# Side-chain swaps in a nanobody against a DUF4325 domain-containing protein

Target, a DUF4325 domain-containing protein (possibly one domain of it) from unclassified Methanimicrococcus: MIIQAKNYISTGFGSNDAKTISNLIDDLLRKEESVTIDFSGIDFYCTYFFNRGFTFRLDTMSQEEYDSKIKIIGLNKTGTAAYNLSYDNSVDYFKIPFEMRKARNEEIAELVEELIN

Starting nanobody: QVQLVETGGGLVQAGGSLRLSCVASGGTISKYEFGWFRQAPGKERDFVAGITGRSGKTYYQDSVKGRFTISRDNAKNTVYLQMNSLKPEDTAVYYCKATKLNLSDYFDSYNVWGRGTLVTVSS

Co-folded model of the target and the binder:
Amino acid sequence: MIIQAKNYISTGFGSNDAKTISNLIDDLLRKEESVTIDFSGIDFYCTYFFNRGFTFRLDTMSQEEYDSKIKIIGLNKTGTAAYNLSYDNSVDYFKIPFEMRKARNEEIAELVEELIN
Amino acid sequence: QVQLVETGGGLVQAGGSLRLSCVASGGTISKYEFGWFRQAPGKERDFVAGITGRSGKTYYQDSVKGRFTISRDNAKNTVYLQMNSLKPEDTAVYYCKATKLNLSDYFDSYNVWGRGTLVTVSS
């Protein structure tokens, strides 16, 4: 099943857009064995969008399972680079034990708090 | 840019010990998170041990707990893996990974890998 991302989101870099696409993928995968998202017509991307919309799923899916169920087409050059970086980072991230990943997140929150204060 | 070189690999009898070093250059390693990973022939690269950048907390794969110790020496810009009670199943290429945390997204971190050092444990 092929879904046009531009019908649901405006960009590939906002938190709301990431949540919208993530919920759509979840709904479709309840009904379909796979989903293809076509990003034609979307020009702006960041790794955060792909982290939260797509590649976080590598926590519970193998790379083989993820690649078979979730397909992306129509990315421009910057979107392709952002997706590939998101994918590679997520593979590395989810190989780290959960408790260590949790500690990393706490350290990031501490650093952000120090910069604000 | 930080660059990593692993040393200390070699051949050792089962029950023996080795100390691996990951020497960083091109920057200081304070506040970097570090991990040791290993890849046996025909297998995926797997986590072995990790140490957080700020708190210095350590984490281990279950199969190495009590036998391996990760530590860091910021003055020497070096991270260590002390491997005791080595077993033939510990035979692998061992890789050091450094991670610089990204404040905008917590798993959007900058990763640097070393070239690896071979550890062979004979029975």
């Amino acid at each position: 099943m092929i879904i046009q991302a531009k019908n649901y989101i405006s960009t590939g870099f906002g938190s709301n857009d990431a949540k919208t696409i993530s919920n759509l993928i979840d709904d479709l995968l309840r009904k379909e064995e796979s989903v293809t998202i076509d990003f034609s017509g979307i020009d702006f991307y960041c790794t955060y969008f792909f982290n939260r919309g797509f590649t976080f799923r590598l926590d519970t899916m193998s790379q083989e399972e993820y690649d078979s169920k979730i397909k992306i087409i129509g990315l421009n050059k910057t979107g392709t680079a952002a997706y590939n970086l998101s994918y590679d980072n997520s593979v590395d991230y989810f190989k780290i034990p959960f408790e260590m990943r949790k500690a990393r997140n706490e350290e990031i929150a501490e650093l952000v708090e120090e910069l604000i204060n | 840019q930080v660059q990593l070189v692993e040393t200390g690999g070699g051949l050792v009898q089962a029950g023996g010990s080795l100390r691996l070093s990951c020497v960083a250059s091109g920057g200081t390693i304070s506040k970097y998170e570090f991990g040791w990973f290993r890849q046996a022939p025909g297998k995926e690269r797997d986590f072995v041990a990790g140490i957080t950048g700020r708190s210095g907390k350590t984490y281990y794969q279950d199969s190495v707990k009590g036998r391996f110790t990760i530590s860091r020496d910021n003055a020497k810009n070096t991270v260590y893996l002390q491997m005791n009670s080595l077993k033939p199943e510990d035979t692998a290429v061992y890789y050091c990974k450094a991670t610089k945390l990204n404040l905008s997204d917590y798993f959007d971190s900058y990763n640097v890998w070393g070239r690896g050092t071979l550890v062979t444990v004979s029975s």

The site was largely helical. It included a polar patch on the target (Thr47, Asn51, Arg52) near Tyr93, and a stretch presenting Met100, Arg104, Ile108, Leu111 and several glutamates. The nanobody met it with all three CDRs and some framework. Numbering is sequential along each chain, not an antibody scheme.

Every structure, gain, loss and tie below was computed, not measured. Each mutant was compared with the parent, meaning the best design up to then.

## Serine 109 to glycine

Changing CDR3 serine 109 to glycine left the score about level. Serine had only grazed target Asn89 and Arg104, so little was given up. Binder Asn111 gained a hydrogen bond to target Asn89, but the parent stayed.

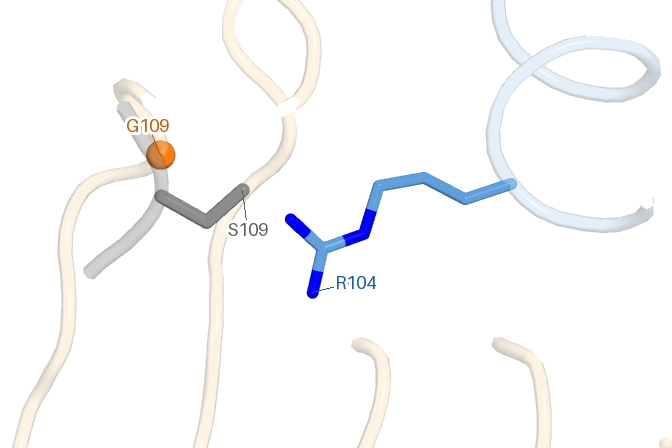
Serine 109 to glycine near target Arg104, with the old side chain gray, the new one orange and target residues blue. In every panel, a dashed line is a polar contact in that particular model; the description keeps to bonds found in a majority of the models.

## Leucine 103 to tyrosine

Swapping CDR3 leucine 103 for tyrosine also gave a tie. The longer side chain kept target Leu111 and reached Leu115, but the extra hydrophobic contact brought no clear benefit, and leucine remained.

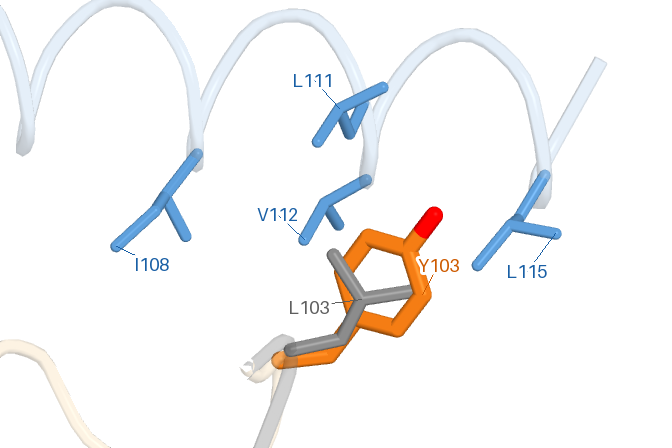
Leucine 103 to tyrosine, with target Ile108, Leu111, Val112 and Leu115.

## Tyrosine 106 to proline

The mutant taking CDR3 tyrosine 106 to proline was superior by the score and became the parent. Tyrosine had hydrogen-bonded to target Arg52 and lain against it, Tyr93 and Asn105. Proline instead rested on target Arg104 and Ile108, with a backbone hydrogen bond to Arg104. Binder Phe107 traded target Ser90 for Arg52 and Phe56. Proline restricts the backbone, so it may have favored a better-fitting loop shape.

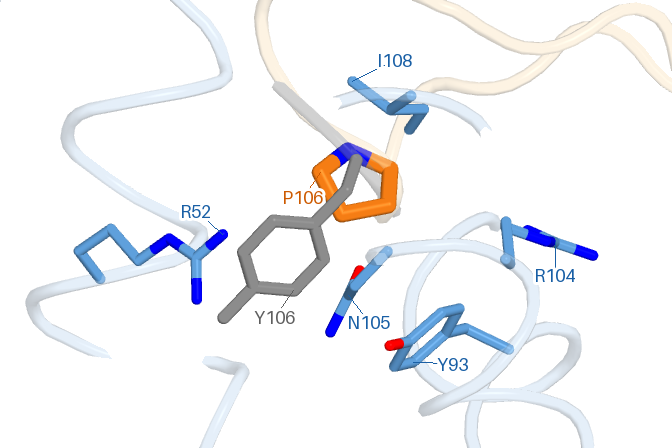
Tyrosine 106 to proline, with target Arg52, Tyr93, Arg104, Asn105 and Ile108.

## Aspartate 105 to serine

Changing CDR3 aspartate 105 to serine proved inferior by the score. Aspartate had formed a salt bridge with target Arg52, hydrogen-bonded to Asn51 and leaned on Tyr48. Serine, shorter and neutral, held no lasting contact, and the swap was dropped.

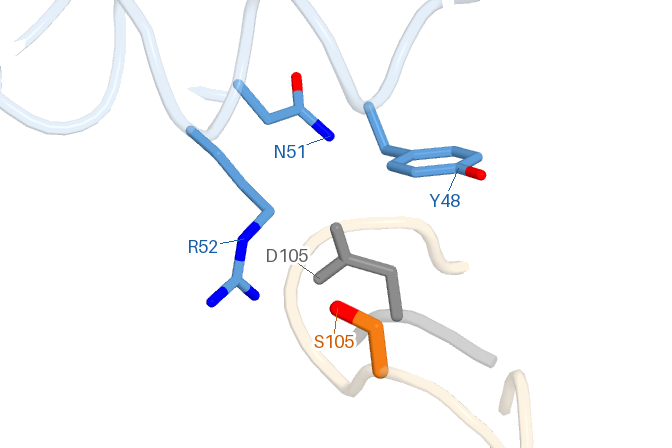
Aspartate 105 to serine, with target Tyr48, Asn51 and Arg52.

## Arginine 54 to threonine

With CDR2 arginine 54 changed to threonine, the mutant was inferior to its parent. Threonine hydrogen-bonded to target Glu107, but lost arginine's contact with Leu111 and its salt bridges to Glu110 and Glu114. This acidic stretch apparently suited a long, positive side chain.

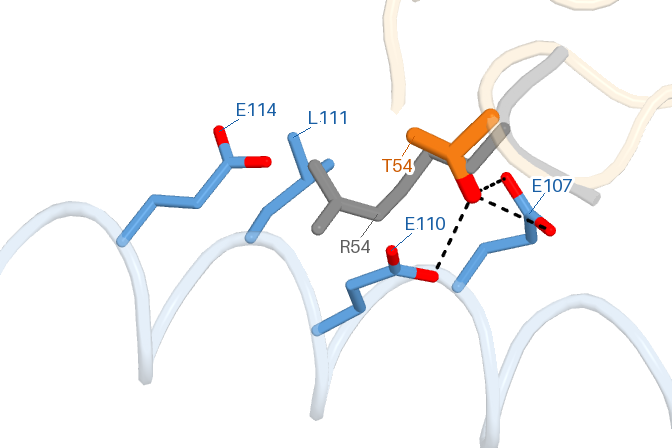
Arginine 54 to threonine, with target Glu107, Glu110, Leu111 and Glu114.

## Serine 55 to arginine

Taking CDR2 serine 55 to arginine made no real difference. In this parent, serine had only brushed target Glu107. Arginine made a backbone hydrogen bond there and a salt bridge to Glu110, perhaps redundantly, since binder Arg54 already paired with that glutamate. Serine stayed.

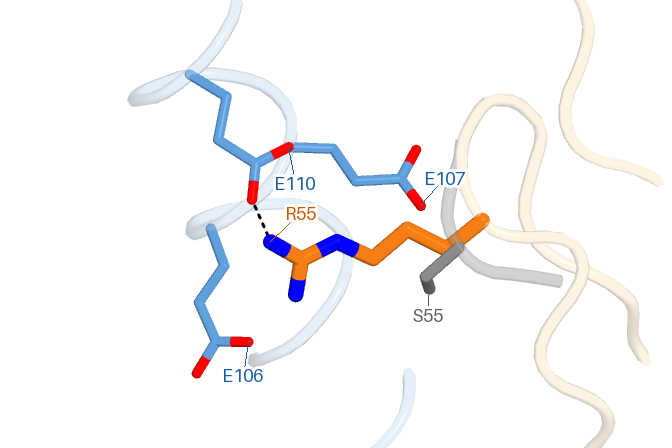
Serine 55 to arginine, with target Glu106, Glu107 and Glu110.

## Aspartate 105 to valine

Changing aspartate 105 to valine gave an inferior mutant. Valine could offer neither charge nor side-chain hydrogen bonds to target Arg52 and Asn51, and found no stable contact. Neighboring binder Pro106 also lost its backbone bond to target Arg104.

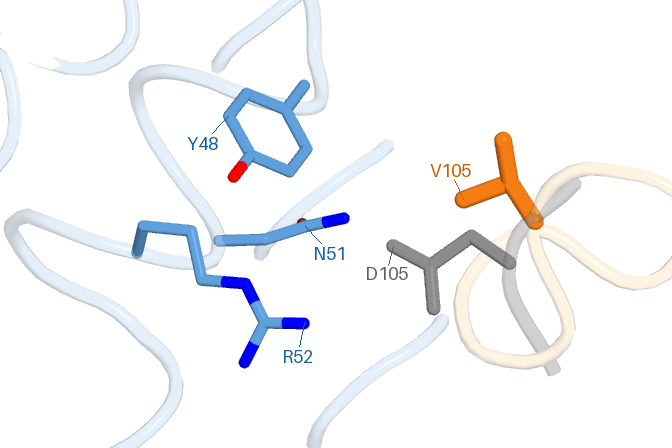
Aspartate 105 to valine, with target Tyr48, Asn51 and Arg52.

## Aspartate 105 to histidine

The swap of aspartate 105 to histidine was likewise inferior by the score. The ring kept contact with target Tyr48 but replaced neither the Asn51 hydrogen bond nor the Arg52 salt bridge. Filling the space was evidently not enough, so aspartate remained.

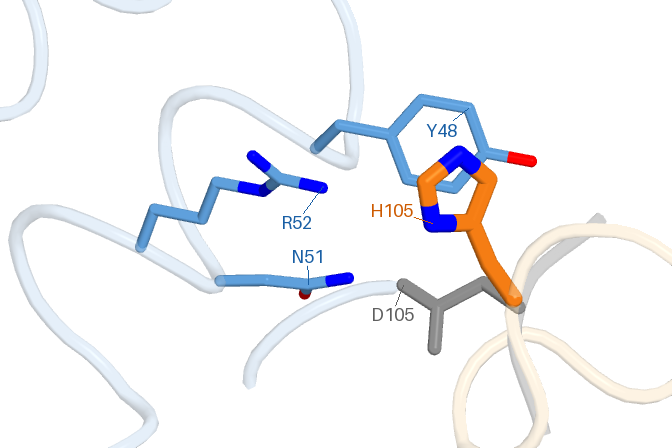
Aspartate 105 to histidine, with target Tyr48, Asn51 and Arg52.

## Glycine 53 to asparagine

Changing CDR2 glycine 53 to asparagine was neutral and was not kept. Both residues merely skimmed target Glu107. Elsewhere, binder Glu33 and Leu101 gained packing while Thr52 and Pro106 lost hydrogen bonds, changes that may have offset each other.

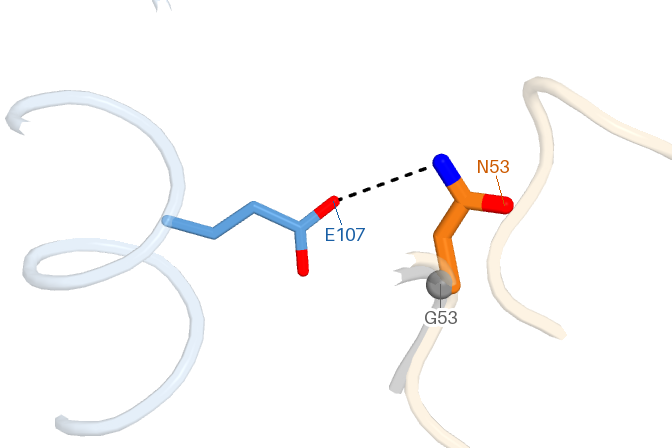
Glycine 53 to asparagine, beside target Glu107.

## Glutamate 33 to aspartate

Shortening CDR1 glutamate 33 to aspartate made the mutant far inferior by the score. The salt bridge to target Arg104 survived, but this residue no longer lay against Met100, and its charge now sat near target Glu107. Glutamate's extra methylene probably both supplied packing and positioned the carboxylate away from that repulsion.

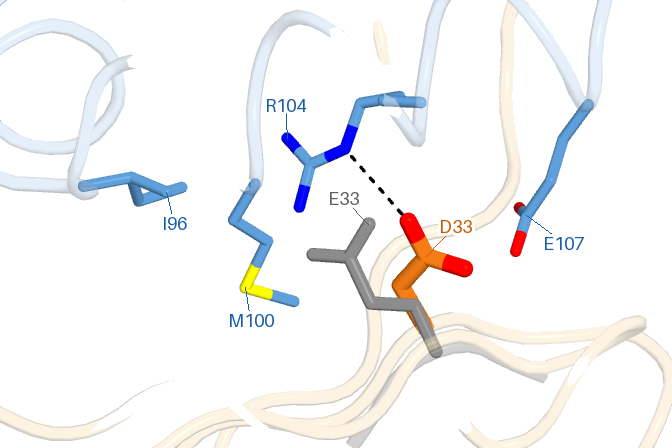
Glutamate 33 to aspartate, with target Ile96, Met100, Arg104 and Glu107.

## Serine 109 to glycine, alongside Pro106

Repeated on the Pro106 parent, serine 109 to glycine was superior by the score and was carried forward. Like serine, glycine hardly met the target. However, binder Pro106 gained contact with target Tyr93 and Asn105, and binder Lys97 no longer sat near the like-charged target Arg104. Glycine's flexibility may have helped the proline-containing loop settle, which would explain why the same swap had been neutral before.

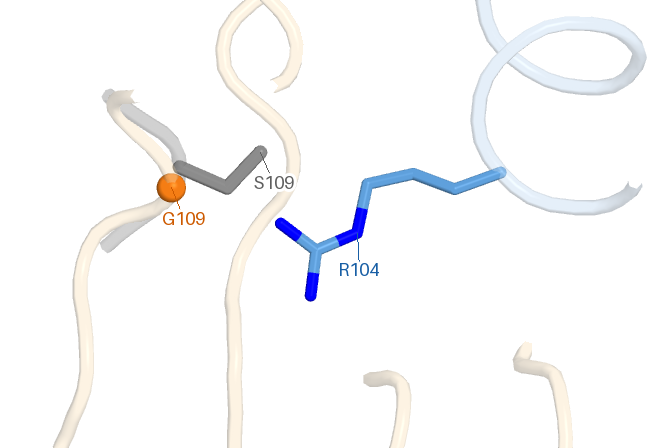
Serine 109 to glycine, near target Arg104.

## Phenylalanine 107 to isoleucine

Changing CDR3 phenylalanine 107 to isoleucine produced a superior mutant, which took over as parent. Both side chains lay against target Asn51, Tyr93 and Phe94, but isoleucine exchanged Arg52 and Phe56 for Asn89 and Ser90. Binder Arg45 also regained a backbone hydrogen bond to target Lys95. The compact, branched hydrophobe seemed to fit this spot better than the ring.

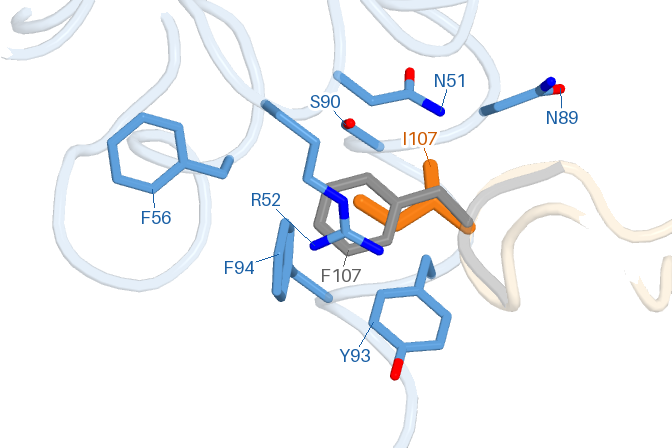
Phenylalanine 107 to isoleucine, with target Asn51, Arg52, Phe56, Asn89, Ser90, Tyr93 and Phe94.

## Isoleucine 107 to threonine

Going from isoleucine 107 to threonine was far inferior by the score. Threonine kept most of the contacts but missed target Phe94, and binder Asp105 came off target Tyr48. Although also branched, threonine is smaller and polar, so hydrophobic reach toward Phe94 probably mattered. Isoleucine stayed.

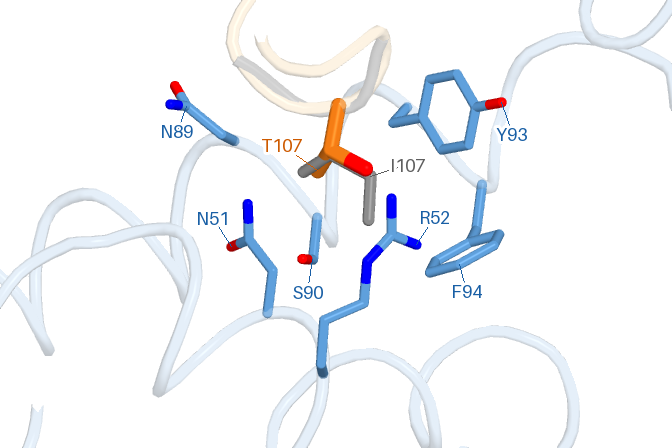
Isoleucine 107 to threonine, with target Asn51, Asn89, Ser90, Tyr93 and Phe94.

## Glycine 50 to serine

Swapping CDR2 glycine 50 for serine gave a far inferior mutant. Glycine had scarcely reached target Met100, whereas serine pressed against it. Binder Glu44 and Arg45 both lost their links to target Lys95, suggesting that the added bulk disturbed how the nanobody sat.

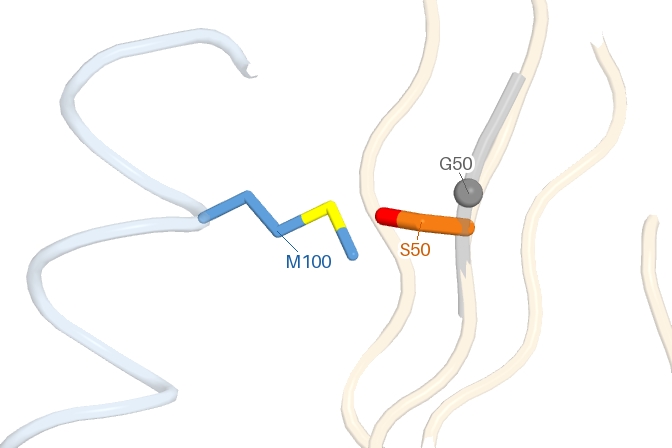
Glycine 50 to serine, beside target Met100.

## Glycine 50 to valine

By the score, glycine 50 to valine was far inferior too. Valine also met target Met100, and binder Lys57 gained a salt bridge to target Glu106, so the contacts alone did not explain the drop. With polar and nonpolar replacements both faring badly, Met100 probably needed the room glycine left, or the backbone needed glycine.

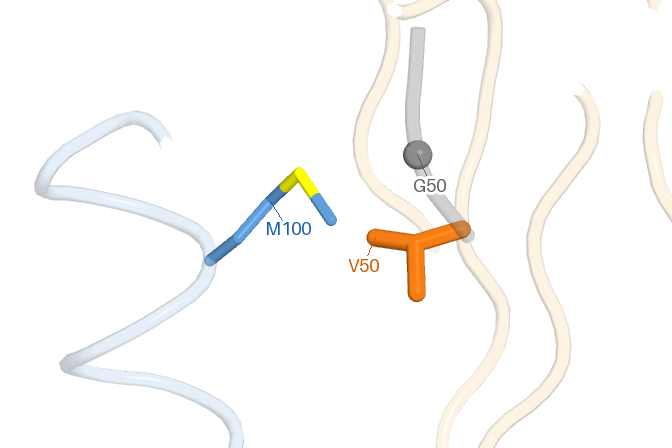
Glycine 50 to valine, beside target Met100.

## Aspartate 108 to asparagine

The mutant with CDR3 aspartate 108 changed to asparagine was inferior to the parent. Both residues hydrogen-bonded to target Thr47, Asn51 and Asn89, so no lost contact accounted for it. A charged carboxylate may simply have been the better acceptor there.

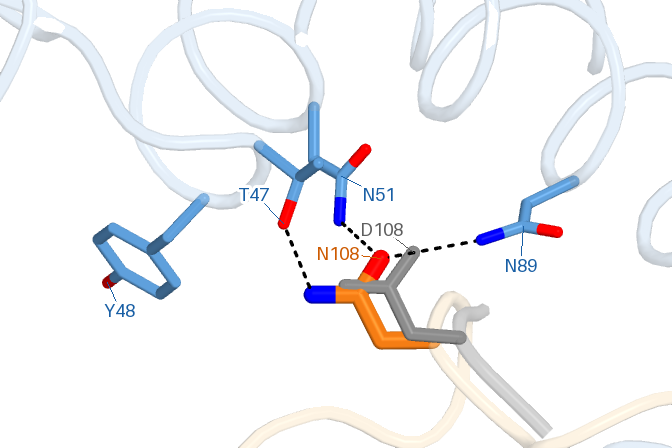
Aspartate 108 to asparagine, with target Thr47, Tyr48, Asn51 and Asn89.

## Isoleucine 51 to valine

Trimming CDR2 isoleucine 51 to valine left the score essentially unchanged. Either residue made only glancing contact with target Met100, and the parent stood.

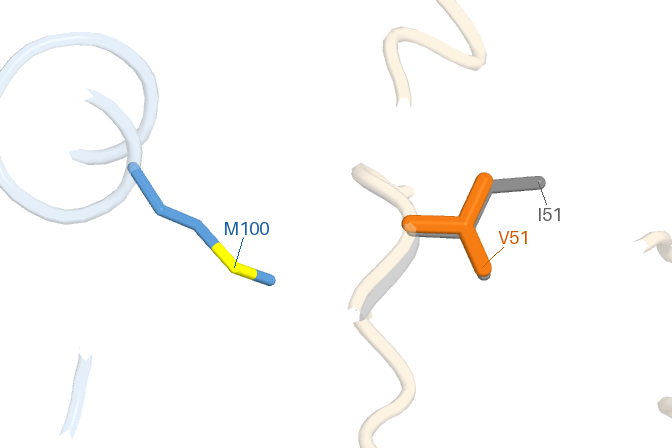
Isoleucine 51 to valine, near target Met100.

## Leucine 103 to valine

Changing leucine 103 to valine ended in a tie, so leucine stayed. Valine kept target Ile108 and Leu111 and added Val112. Together with the tyrosine mutant, this suggested that the patch accepted hydrophobic side chains of quite different sizes.

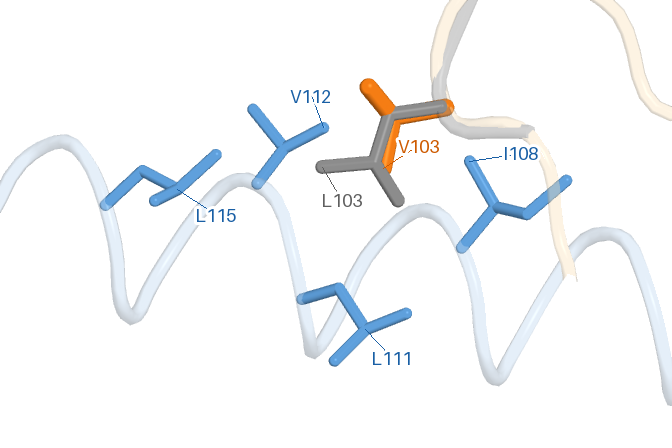
Leucine 103 to valine, with target Ile108, Leu111, Val112 and Leu115.

## Aspartate 105 to asparagine

Taking aspartate 105 to asparagine was far inferior by the score. Despite its similar shape, asparagine only grazed target Tyr48 and Asn51 and lost the Arg52 salt bridge. Binder Leu103 and Pro106 also slipped off target Ile108. Every replacement here had removed the negative charge, which pointed to that charge as an anchor for the loop.

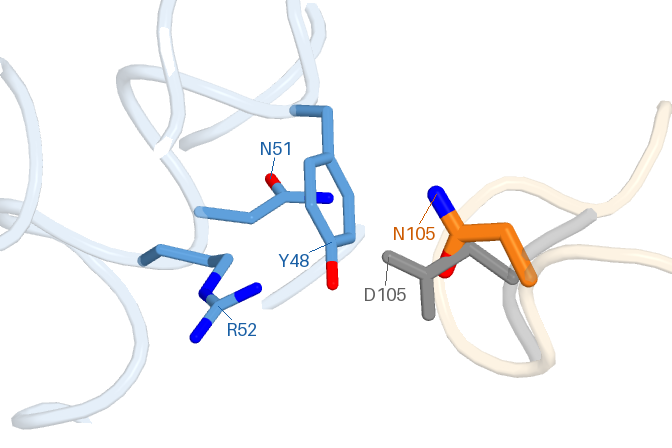
Aspartate 105 to asparagine, with target Tyr48, Asn51 and Arg52.

## The resulting design

The best design carried three CDR3 swaps: tyrosine 106 to proline, phenylalanine 107 to isoleucine and serine 109 to glycine. It was far superior to the start by the score, and its interface was predicted with confidence.

Final nanobody: QVQLVETGGGLVQAGGSLRLSCVASGGTISKYEFGWFRQAPGKERDFVAGITGRSGKTYYQDSVKGRFTISRDNAKNTVYLQMNSLKPEDTAVYYCKATKLNLSDPIDGYNVWGRGTLVTVSS

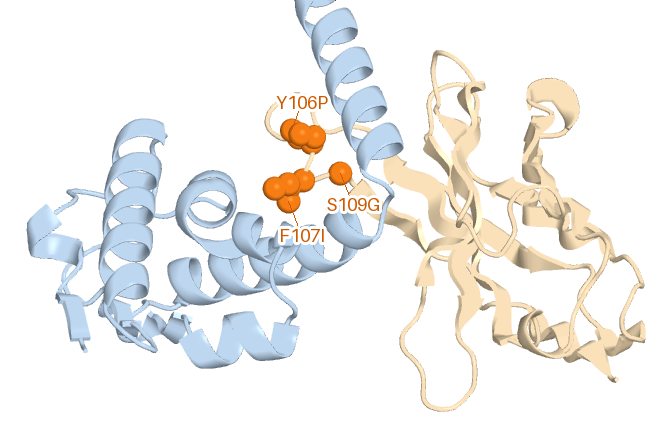
The final complex, with the target pale blue, the binder pale orange and side chains that differ from the start as orange spheres.

## What this target wants from a binder

The predictions favored well-placed charges: binder Asp105 against target Arg52, Asp108 among target Thr47, Asn51 and Asn89, Glu33 against target Arg104, and Arg54 along the target's Glu110 and Glu114.

In CDR3, they also favored proline at 106, glycine at 109 once that proline was present, and a branched hydrophobe at 107 large enough to reach target Phe94. Binder position 103 tolerated several hydrophobic side chains. The framework's Glu44, Arg45 and Phe47 contacted target Lys95, Pro97 and Met100, but were never varied.

The swaps to avoid, by these predictions, were neutralizing binder positions 54, 105 or 108, shortening Glu33, putting a small polar residue at 107, and adding a side chain at Gly50. Extra contacts alone did not reliably make a mutant superior.